# Mutating a minibinder against a uracil-DNA glycosylase family protein

The starting design is an 86-residue helical minibinder, and modelling cannot say with confidence how it sits on its target, a uracil-DNA glycosylase family protein. All structures and binding outcomes here are computed rather than measured.

Target sequence: MLNNKAKKKKTKTDTPEIELRPFPPFLPPNATVLMMGSFPPMKEKRAMAFHYPNFQNDMWRVYGLVFFGDATHFQVPGEKMFDAARIKAFLTERGIGSCPGVRRAIRTHGNASDAFLQVVETVELPEILREIPQCRRICTTGGKATEILFALLTAEKKGKDVKTGETVPARCGDRTLLVTRLPSTSRAYPMPLAKKAEAYRTFFRAAGFAVAEEASPSI

Starting design: MESEEPAAQRSWSDLSNPRVPIDIKLGNLLKMAEGMRDEKEAGHDPALAAEEEATLQERIEIMRELIPEFNEEQRAFFEEILASVQ

In silico complex, binder last:
């Protein structure tokens, strides 16, 4: 196999490093929902060794609000850390899986942004779904994840045309799915936490999950 | 108001930190642009959309000051972001 990287001899670093996703798919056998991001951030700045590990990422605050009415439910008290064991136990109990759509990638400019990812390998989605046979819903966590997932599906829409909040029917082989694009939980995505939580609450309620009733509206 | 900082302030913190790579700053700017467009397309909260657009423009000006540090691909990416919010 020919390697054209040798023609870029003038760059500071000419040998791209292929990065494997740092965490394996989390697939409780009873999962009815799979949450799919694009690719985890660089390992620096991690507040735990699990999916969505950056403390500034809103995911586990959203889960705390949606399921317990408490944005700090999954945090370690008094520390800027998440409680990975508590999160894993919760996801297992409720039947929620988590798996990035990208298995291997090159960060084109040495950065953690998914906008600059060169996707080398996506997940084997049929294998993932075989481990969670009751899963009929996938939610994506932003635009890049949606584009990656829809490239693995048969659907009437392209991933780039799926709006935030939209649910689209799709298929993976014989598996019929409903796919919902949810807001990114990156704090660079400017939607306020309360609005992110409402979008996820609407999704989980529609997926049949018991959710906490909305507290007083945040203004 | 239970979060530590508003989203706009958190993004500003990243842009002002010289230890944060340019590509991360540009990726964050793209996500801000996406959020502003999502809020405008939803049409439910025009005041929030306007606030997000104003914040986005402020952040674009900060990134312009960093242009001398961009390589060619970073400059092209920044121009794509600018075109996407015109």
């Amino acid at each position: 196999m020919l390697n054209n990287k040798a023609k870029k001899k003038k760059t500071k670093t000419d040998t791209p490093e292929i990065e494997l996703r740092p965490f394996p798919p989390f697939l409780p056998p009873n999962a009815t929902v799979l949450m799919m991001g694009s690719f985890p951030p660089m390992k620096e700045k991690r507040a735990m060794a699990f999916h969505y590990p950056n403390f500034q990422n809103d995911m586990w605050r959203v889960y705390g609000l949606v399921f317990f009415g408490d944005a700090t439910h999954f945090q370690v008290p008094g520390e800027k850390m998440f409680d990975a064991a508590r999160i894993k136990a919760f996801l297992t109990e409720r039947g929620i899986g988590s798996c990035p759509g990208v298995r291997r990638a090159i960060r084109t400019h040495g950065n953690a942004s998914d906008a600059f990812l060169q996707v080398v390998e996506t997940v084997e989605l049929p294998e993932i779904l075989r481990e969670i046979p009751q899963c009929r819903r996938i939610c994506t966590t932003g635009g890049k994840a949606t584009e990656i997932l829809f490239a693995l599906l048969t659907a009437e829409k392209k991933g780039k045309d799926v709006k935030t909040g939209e649910t689209v029917p799709a298929r993976c082989g014989d598996r019929t799915l409903l796919v919902t694009r949810l807001p990114s939980t990156s704090r660079a995505y400017p939607m306020p936490l309360a609005k992110k939580a409402e979008a996820y609450r609407t999704f989980f309620r529609a997926a049949g999950f018991a959710v906490a009733e909305e507290a007083s509206p945040s203004i | 108001m239970e979060s530590e900082e508003p989203a706009a302030q958190r993004s500003w913190s990243d842009l002002s930190n010289p230890r944060v790579p340019i590509d991360i700053k540009l990726g964050n700017l793209l996500k801000m642009a996406e959020g502003m467009r999502d809020e405008k397309e939803a049409g439910h909260d025009p005041a929030l959309a306007a606030e997000e657009e104003a914040t986005l423009q402020e952040r674009i000006e900060i990134m312009r000051e960093l242009i001398p540090e961009f390589n060619e691909e970073q400059r092209a990416f920044f121009e794509e972001i600018l075109a996407s919010v015109q």

Every mutation is in the binder. Each variant is built on the best design so far and compared with it.

## 1. Ser11→Asp

Ser11 lies in the binder's N-terminal loop and has no contacts that can be reliably assigned. Swapped into the starting design, Ser11→Asp greatly boosts predicted binding. The complex now has a defined pose, yet Asp11 only grazes the target's Gln56, too little to explain so large a gain. The mutation is carried forward.

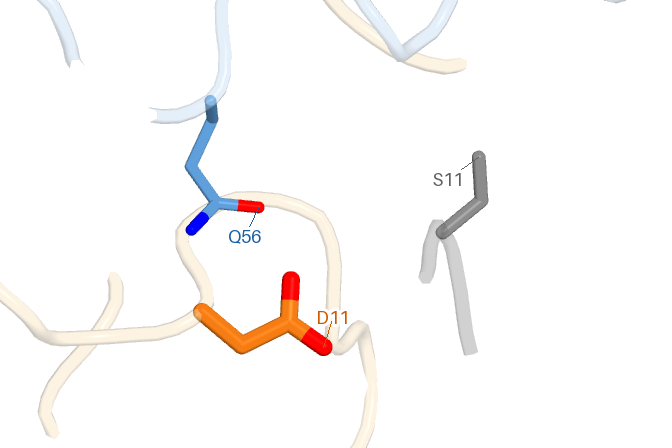
Ser11→Asp near target Gln56, with the old binder laid onto the new pose, the old side chain gray, the new one orange and the target blue. In every panel, a dashed line is a polar contact in that particular model; the description keeps to bonds found in a majority of the models.

## 2. Glu39→Tyr

Glu39, in helix 1, forms a salt bridge with the target's Lys195. One would expect this variant to bind far more weakly than the best design so far. Tyr39 hardly reaches the lysine, and losing the charge pair probably outweighs new packing of binder Asp23 and Ile24 against target Ala112 and Asn111. Glu39 stays.

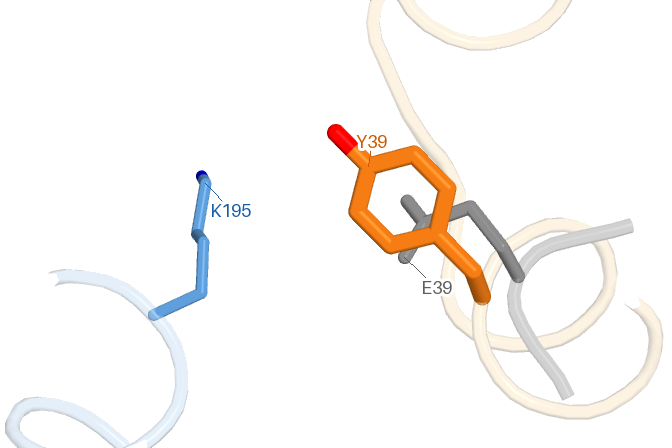
Glu39→Tyr beside target Lys195.

## 3. Trp12→Glu/Met32→Phe

Loop residue Trp12 rests against the target's Lys45, while Met32 in helix 1 brushes target Ala188 and Pro190. Predicted engagement wanes sharply, and no reliable pose remains. Removing the loop's large aromatic ring or forcing a rigid one into the helix face could be responsible, but the two cannot be separated. Neither is kept.

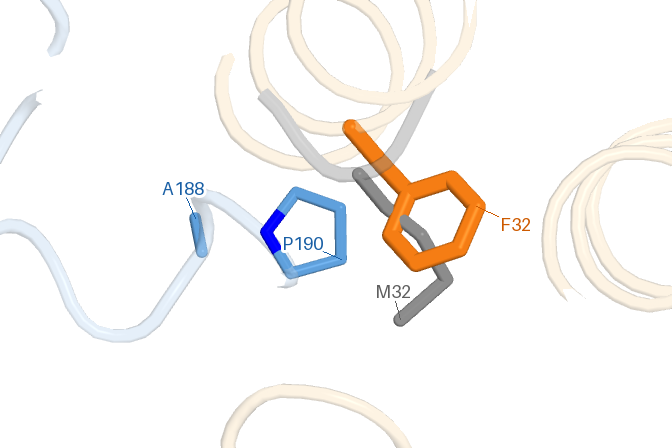
Met32→Phe with target Ala188 and Pro190.

## 4. Glu52→Arg

Glu52, in helix 2, lies against the target's Pro190. In the model, this variant looks like a far worse binder than the best design so far. Arg52 only skims target Pro190 and Pro192, and binder Leu48 leaves target Lys195, although binder Asp23 picks up target Ala112. A long, positive side chain may be a poor match for nonpolar prolines with a lysine nearby. The mutation is dropped.

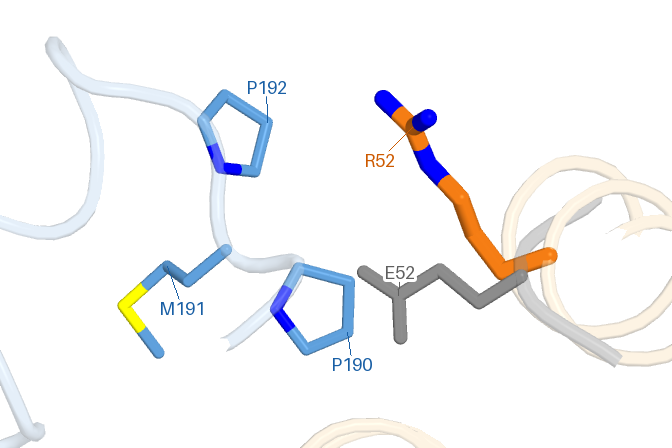
Glu52→Arg with target Pro190, Met191 and Pro192.

## 5. Asn28→Arg/Leu48→Lys/Glu73→Trp

Asn28 in helix 1 meets target Ala188, Leu48 in helix 2 packs against target Pro192 and Lys195, and Glu73 in helix 3 grazes target His109. Together, the mutations severely impair predicted binding and leave the binder's placement uncertain. Lys48 could be repelled by the target's lysine, and Arg28 may be too large for its site, but neither is tested alone. All three are discarded.

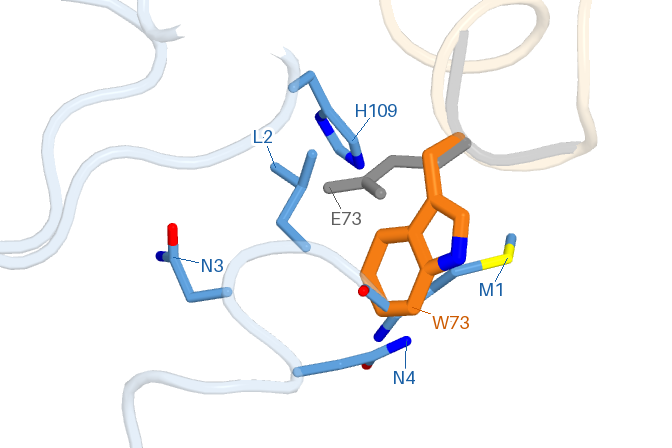
Glu73→Trp, with the variant laid onto the earlier pose, near target His109 and Met1 through Asn4.

## 6. Leu30→Ala/Asp38→Glu

In helix 1, Leu30 lightly touches target Ala115, and Asp38 hydrogen-bonds to target Thr164 and Tyr189. This variant is expected to bind much more weakly. Glu38 keeps the tyrosine bond and trades the threonine for a salt bridge with target Arg181. Ala30 makes no lasting contact, and binder Lys31 loses its salt bridge to target Asp114. Trimming the leucine may loosen the helix's packing, or the longer acid may displace it. Neither mutation is retained.

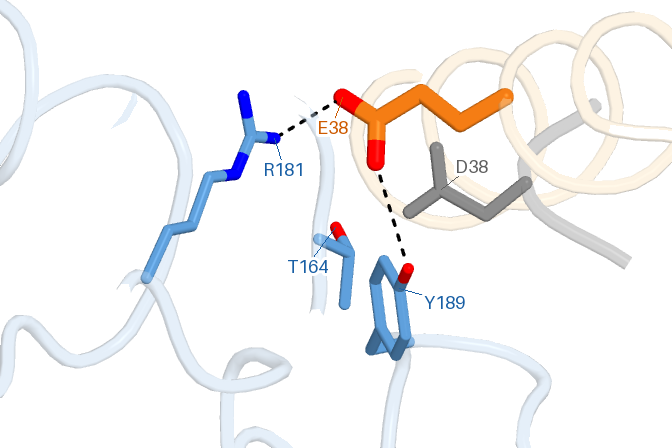
Asp38→Glu among target Thr164, Arg181 and Tyr189.

## 7. Leu26→Asp/Glu72→Arg

Leu26 in helix 1 sits against the target's Phe116, whereas Glu72 in helix 3 has no consistent partner on the target. Computed engagement falls steeply, with no dependable pose. Placing a carboxylate against a nonpolar ring costs it favorable contact with water, so Asp26 is a plausible cause, though Arg72 may contribute. The pair is set aside.

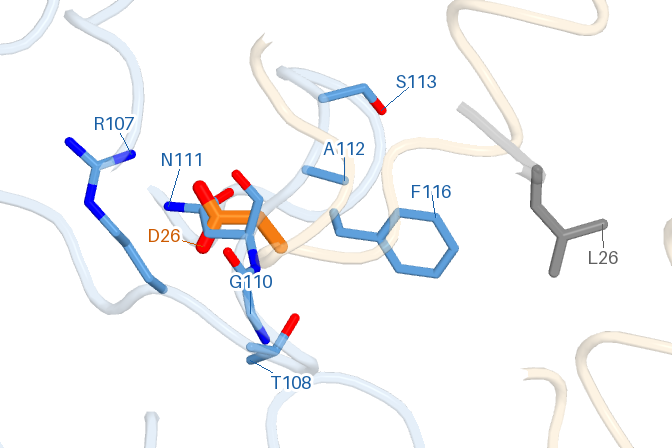
Leu26→Asp, with the variant laid onto the earlier pose, near target residues including Ala112, Ser113 and Phe116.

## 8. Ala8→Asn/Gly35→Ala/Met36→Ala

The backbone of loop residue Ala8 hydrogen-bonds to that of target Glu44. In helix 1, Gly35 and Met36 both skim target Pro190, and Gly35 also brushes target Tyr189. The modelled variant looks like a much poorer binder and cannot be placed with confidence. Crowding at position 35 or lost bulk at 36 might matter, but there are no contacts to settle the question. The best design so far stands.

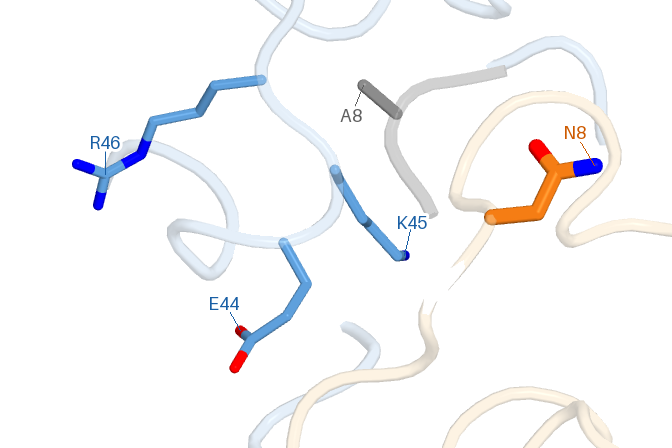
Ala8→Asn, with the variant laid onto the earlier pose, beside target Glu44, Lys45 and Arg46.

## 9. Met36→Val/Glu52→Met

Both positions face the target's Pro190, Met36 touching it lightly and Glu52 more fully. Swapped into the best design so far, the pair boosts predicted binding. Val36 has no persistent target contact, but Met52 spans target Pro190 and Met191. In the binder's loop, Asp11 and Ser13 settle against target Gln56 and Arg187. Flexible, nonpolar methionine plausibly suits its patch better than glutamate or arginine, although valine may share the credit. Both are carried forward.

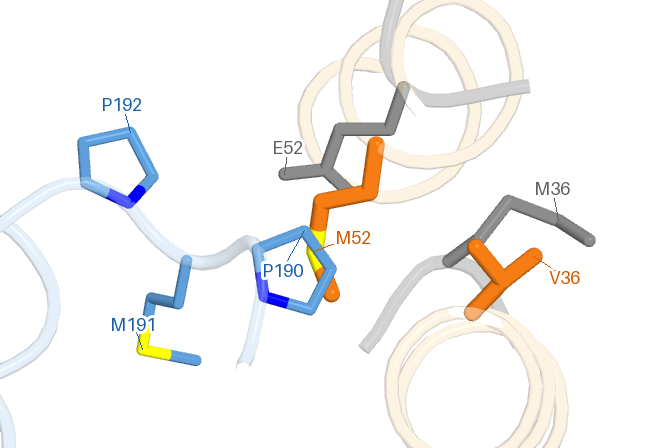
Glu52→Met and Met36→Val with target Pro190, Met191 and Pro192.

## 10. Ala8→Asn/Asn28→Met/Gly35→Ala

Ala8 makes its backbone bond to target Glu44, Asn28 rests on target Ala188, and Gly35 grazes target Tyr189 and Pro190. One would expect this variant to bind more weakly. Asn8 and Met28 preserve the old contacts and Ala35 packs more closely, but binder Leu48 parts from target Lys195. The added methyl group might act as a wedge, though its effect is not isolated. None of the three is kept.

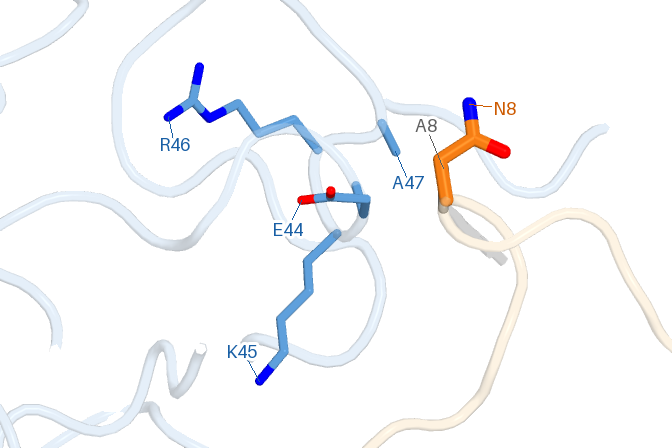
Ala8→Asn beside target Glu44, Lys45, Arg46 and Ala47.

## 11. Ser13→Val/Ala42→Tyr

Loop residue Ser13 leans on target Arg187, and Ala42 in helix 1 just reaches target Lys163 and Thr164. Predicted engagement drops markedly. The pose shifts, with Tyr42 against target Thr164 and binder Asp23, Glu34 and Asp38 gaining contacts. Meanwhile Val13 leaves the arginine, and binder Ala8 and Trp12 lose their hold on the target's Glu44–Lys45 stretch. The gains apparently cannot repay the loop's losses, and the variant is dropped.

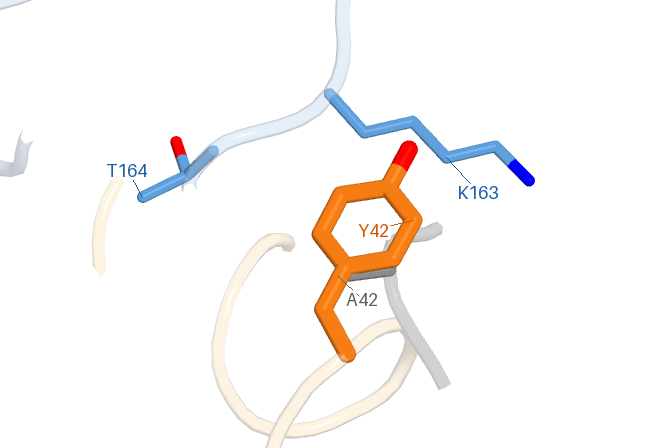
Ala42→Tyr with target Lys163 and Thr164.

## 12. Asp11→Asn/Gly27→Ser/Glu73→Ile

Asp11 packs against target Gln56, while Gly27 in helix 1 and Glu73 in helix 3 make glancing contact with target Ser113 and Lys9, respectively. By prediction, this looks like a far worse binder. Ser27 hydrogen-bonds to target Ser113, but Asn11 and Ile73 find no stable partners. The binder moves, and its Ala8, Trp12 and Ser13 all lose contacts. Since serine and asparagine at position 11 both accompany poorer predictions, a negative charge there may help seat the loop. The mutations are discarded.

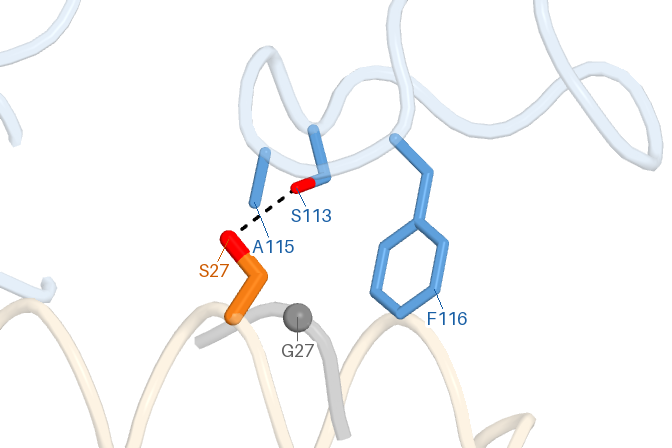
Gly27→Ser with target Ser113, Ala115 and Phe116.

## 13. Trp12→Lys/Asp38→Gln

Trp12 lies across target Glu44 and Lys45. Asp38 now forms a salt bridge with target Arg181 and a hydrogen bond with target Tyr189. The double mutation greatly impairs computed binding, and no convincing pose emerges. It removes both an aromatic surface and a charge pair, and either loss could account for the result. Trp12 and Asp38 stay.

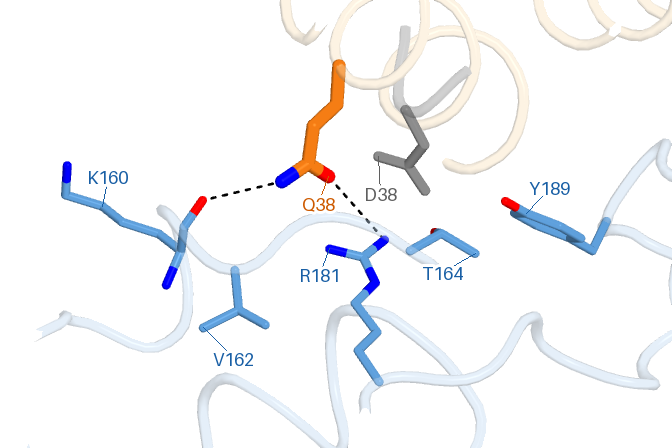
Asp38→Gln near target residues including Thr164, Arg181 and Tyr189.

## 14. Ala8→Pro/His44→Tyr

Ala8 pairs with the backbone of target Glu44, and the binder's His44, in the loop after helix 1, brushes target Thr164. Much weaker binding is expected of this variant. Neither new residue holds a target contact, and the pose changes. Binder Asp23, Leu26 and Lys31 gain packing, but binder Asp11 and Ser13 lose theirs, and the salt bridge to target Arg181 breaks. Proline lacks an amide hydrogen and restricts the backbone, so it may disrupt the loop's pairing, though Tyr44 could also matter. Neither is retained.

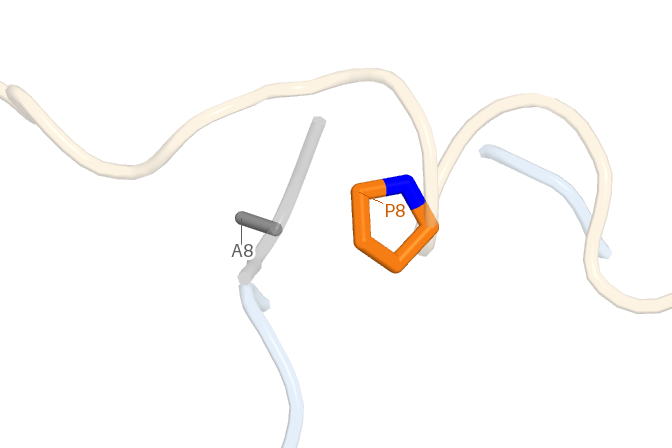
Ala8→Pro, with the old binder laid onto the new pose and no target residue close enough to draw.

## 15. Pro6→Ser/Ala8→Ser/Asp38→Glu

Loop residue Pro6 has no regular target contact, Ala8 bonds to target Glu44, and Asp38 engages target Arg181 and Tyr189. Modelled engagement wanes. The contacts do not explain why: those bonds survive, Ser8 adds target Ala47, and binder Trp12 and Lys31 gain packing. Both variants carrying Glu38 fare worse, hinting that the shorter acid fits better, but each includes other mutations. The variant is set aside.

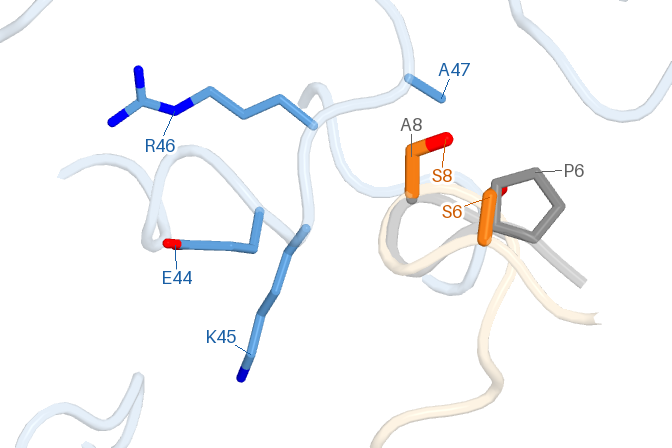
Ala8→Ser and Pro6→Ser beside target Glu44 through Ala47.

## 16. Lys31→Glu/Met32→Thr/Glu51→Tyr

In helix 1, Lys31 forms a salt bridge with target Asp114 and lies against target Ala188 and Tyr189, while Met32 now packs against target Ala188 and Pro190. Glu51 in helix 2 grazes target Pro192. In the model, this variant looks like a better binder than the best design so far.

Glu31 gives up the salt bridge but hydrogen-bonds to target Ser186 and still touches target Ala188. Thr32 stays against target Pro190 and bonds to the backbone of target Ala188, a bond that binder Arg59 also gains. Tyr51 rests on target Pro192, and aromatic rings often pair well with proline. The gain probably reflects a closer fit along this target loop, with no single mutation isolated. All three are carried forward.

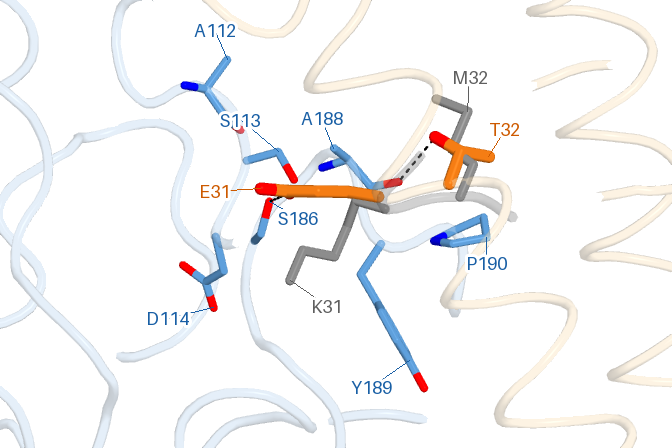
Lys31→Glu and Met32→Thr near target residues including Asp114, Ser186, Ala188 and Pro190.

## 17. Met52→Val

Met52 covers target Pro190 and Met191. Swapped into the best design so far, valine leaves predicted binding about the same. Val52 retains only the proline contact, while binder Glu73 gains a hydrogen bond to target His109. A smaller nonpolar side chain may be enough here, but with no clear advantage to it, Met52 stays.

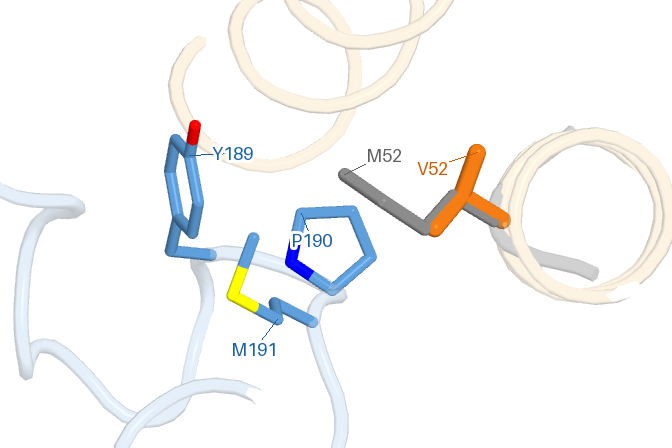
Met52→Val with target Tyr189, Pro190 and Met191.

## The final design and what the target wants

The best design overall is variant 16, which is predicted to bind far better than the start. It carries Ser11→Asp/Lys31→Glu/Met32→Thr/Met36→Val/Glu51→Tyr/Glu52→Met, and its interface is modelled with confidence.

Final design: MESEEPAAQRDWSDLSNPRVPIDIKLGNLLETAEGVRDEKEAGHDPALAAYMEATLQERIEIMRELIPEFNEEQRAFFEEILASVQ

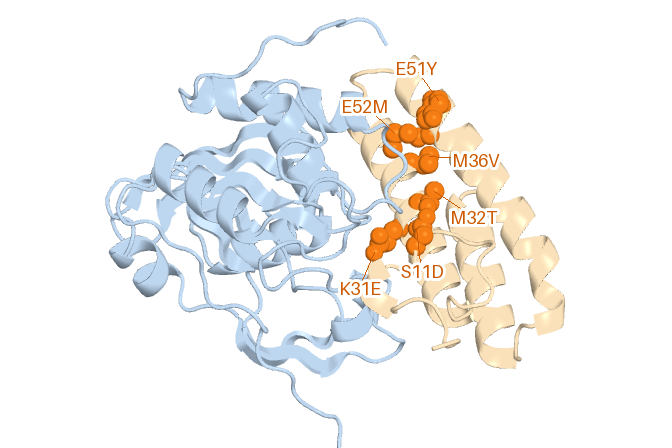
The final complex, with the target pale blue, the binder pale orange and side chains that differ from the start as orange spheres.

The predictions favor a binder that follows the changing chemistry of the target's Ser186–Pro192 loop. The first part of that loop takes hydrogen bonds, supplied by binder Glu31, Thr32 and Arg59. Its proline-rich end takes nonpolar or aromatic side chains: binder Leu48, Tyr51 and either methionine or valine at 52. On the flanks, the predictions favor acids facing positive charges, with binder Asp38 at target Arg181 and binder Asp45 at target Lys195, and they favor keeping binder Glu39, that lysine's earlier partner. Binder Ile24 and Phe77 add nonpolar packing against target Met42 and Phe116.

They also favor a well-seated N-terminal loop on the binder, with backbone pairing at position 8, aspartate at 11, tryptophan at 12 and serine at 13. The clearest things to avoid are arginine at binder position 52 and tyrosine at 39. Combined mutations also caution against charges at 12, 26 and 48 and extra bulk at 28 and 35. New contacts elsewhere do not improve the prediction when they come with a shift that dislodges the binder's loop.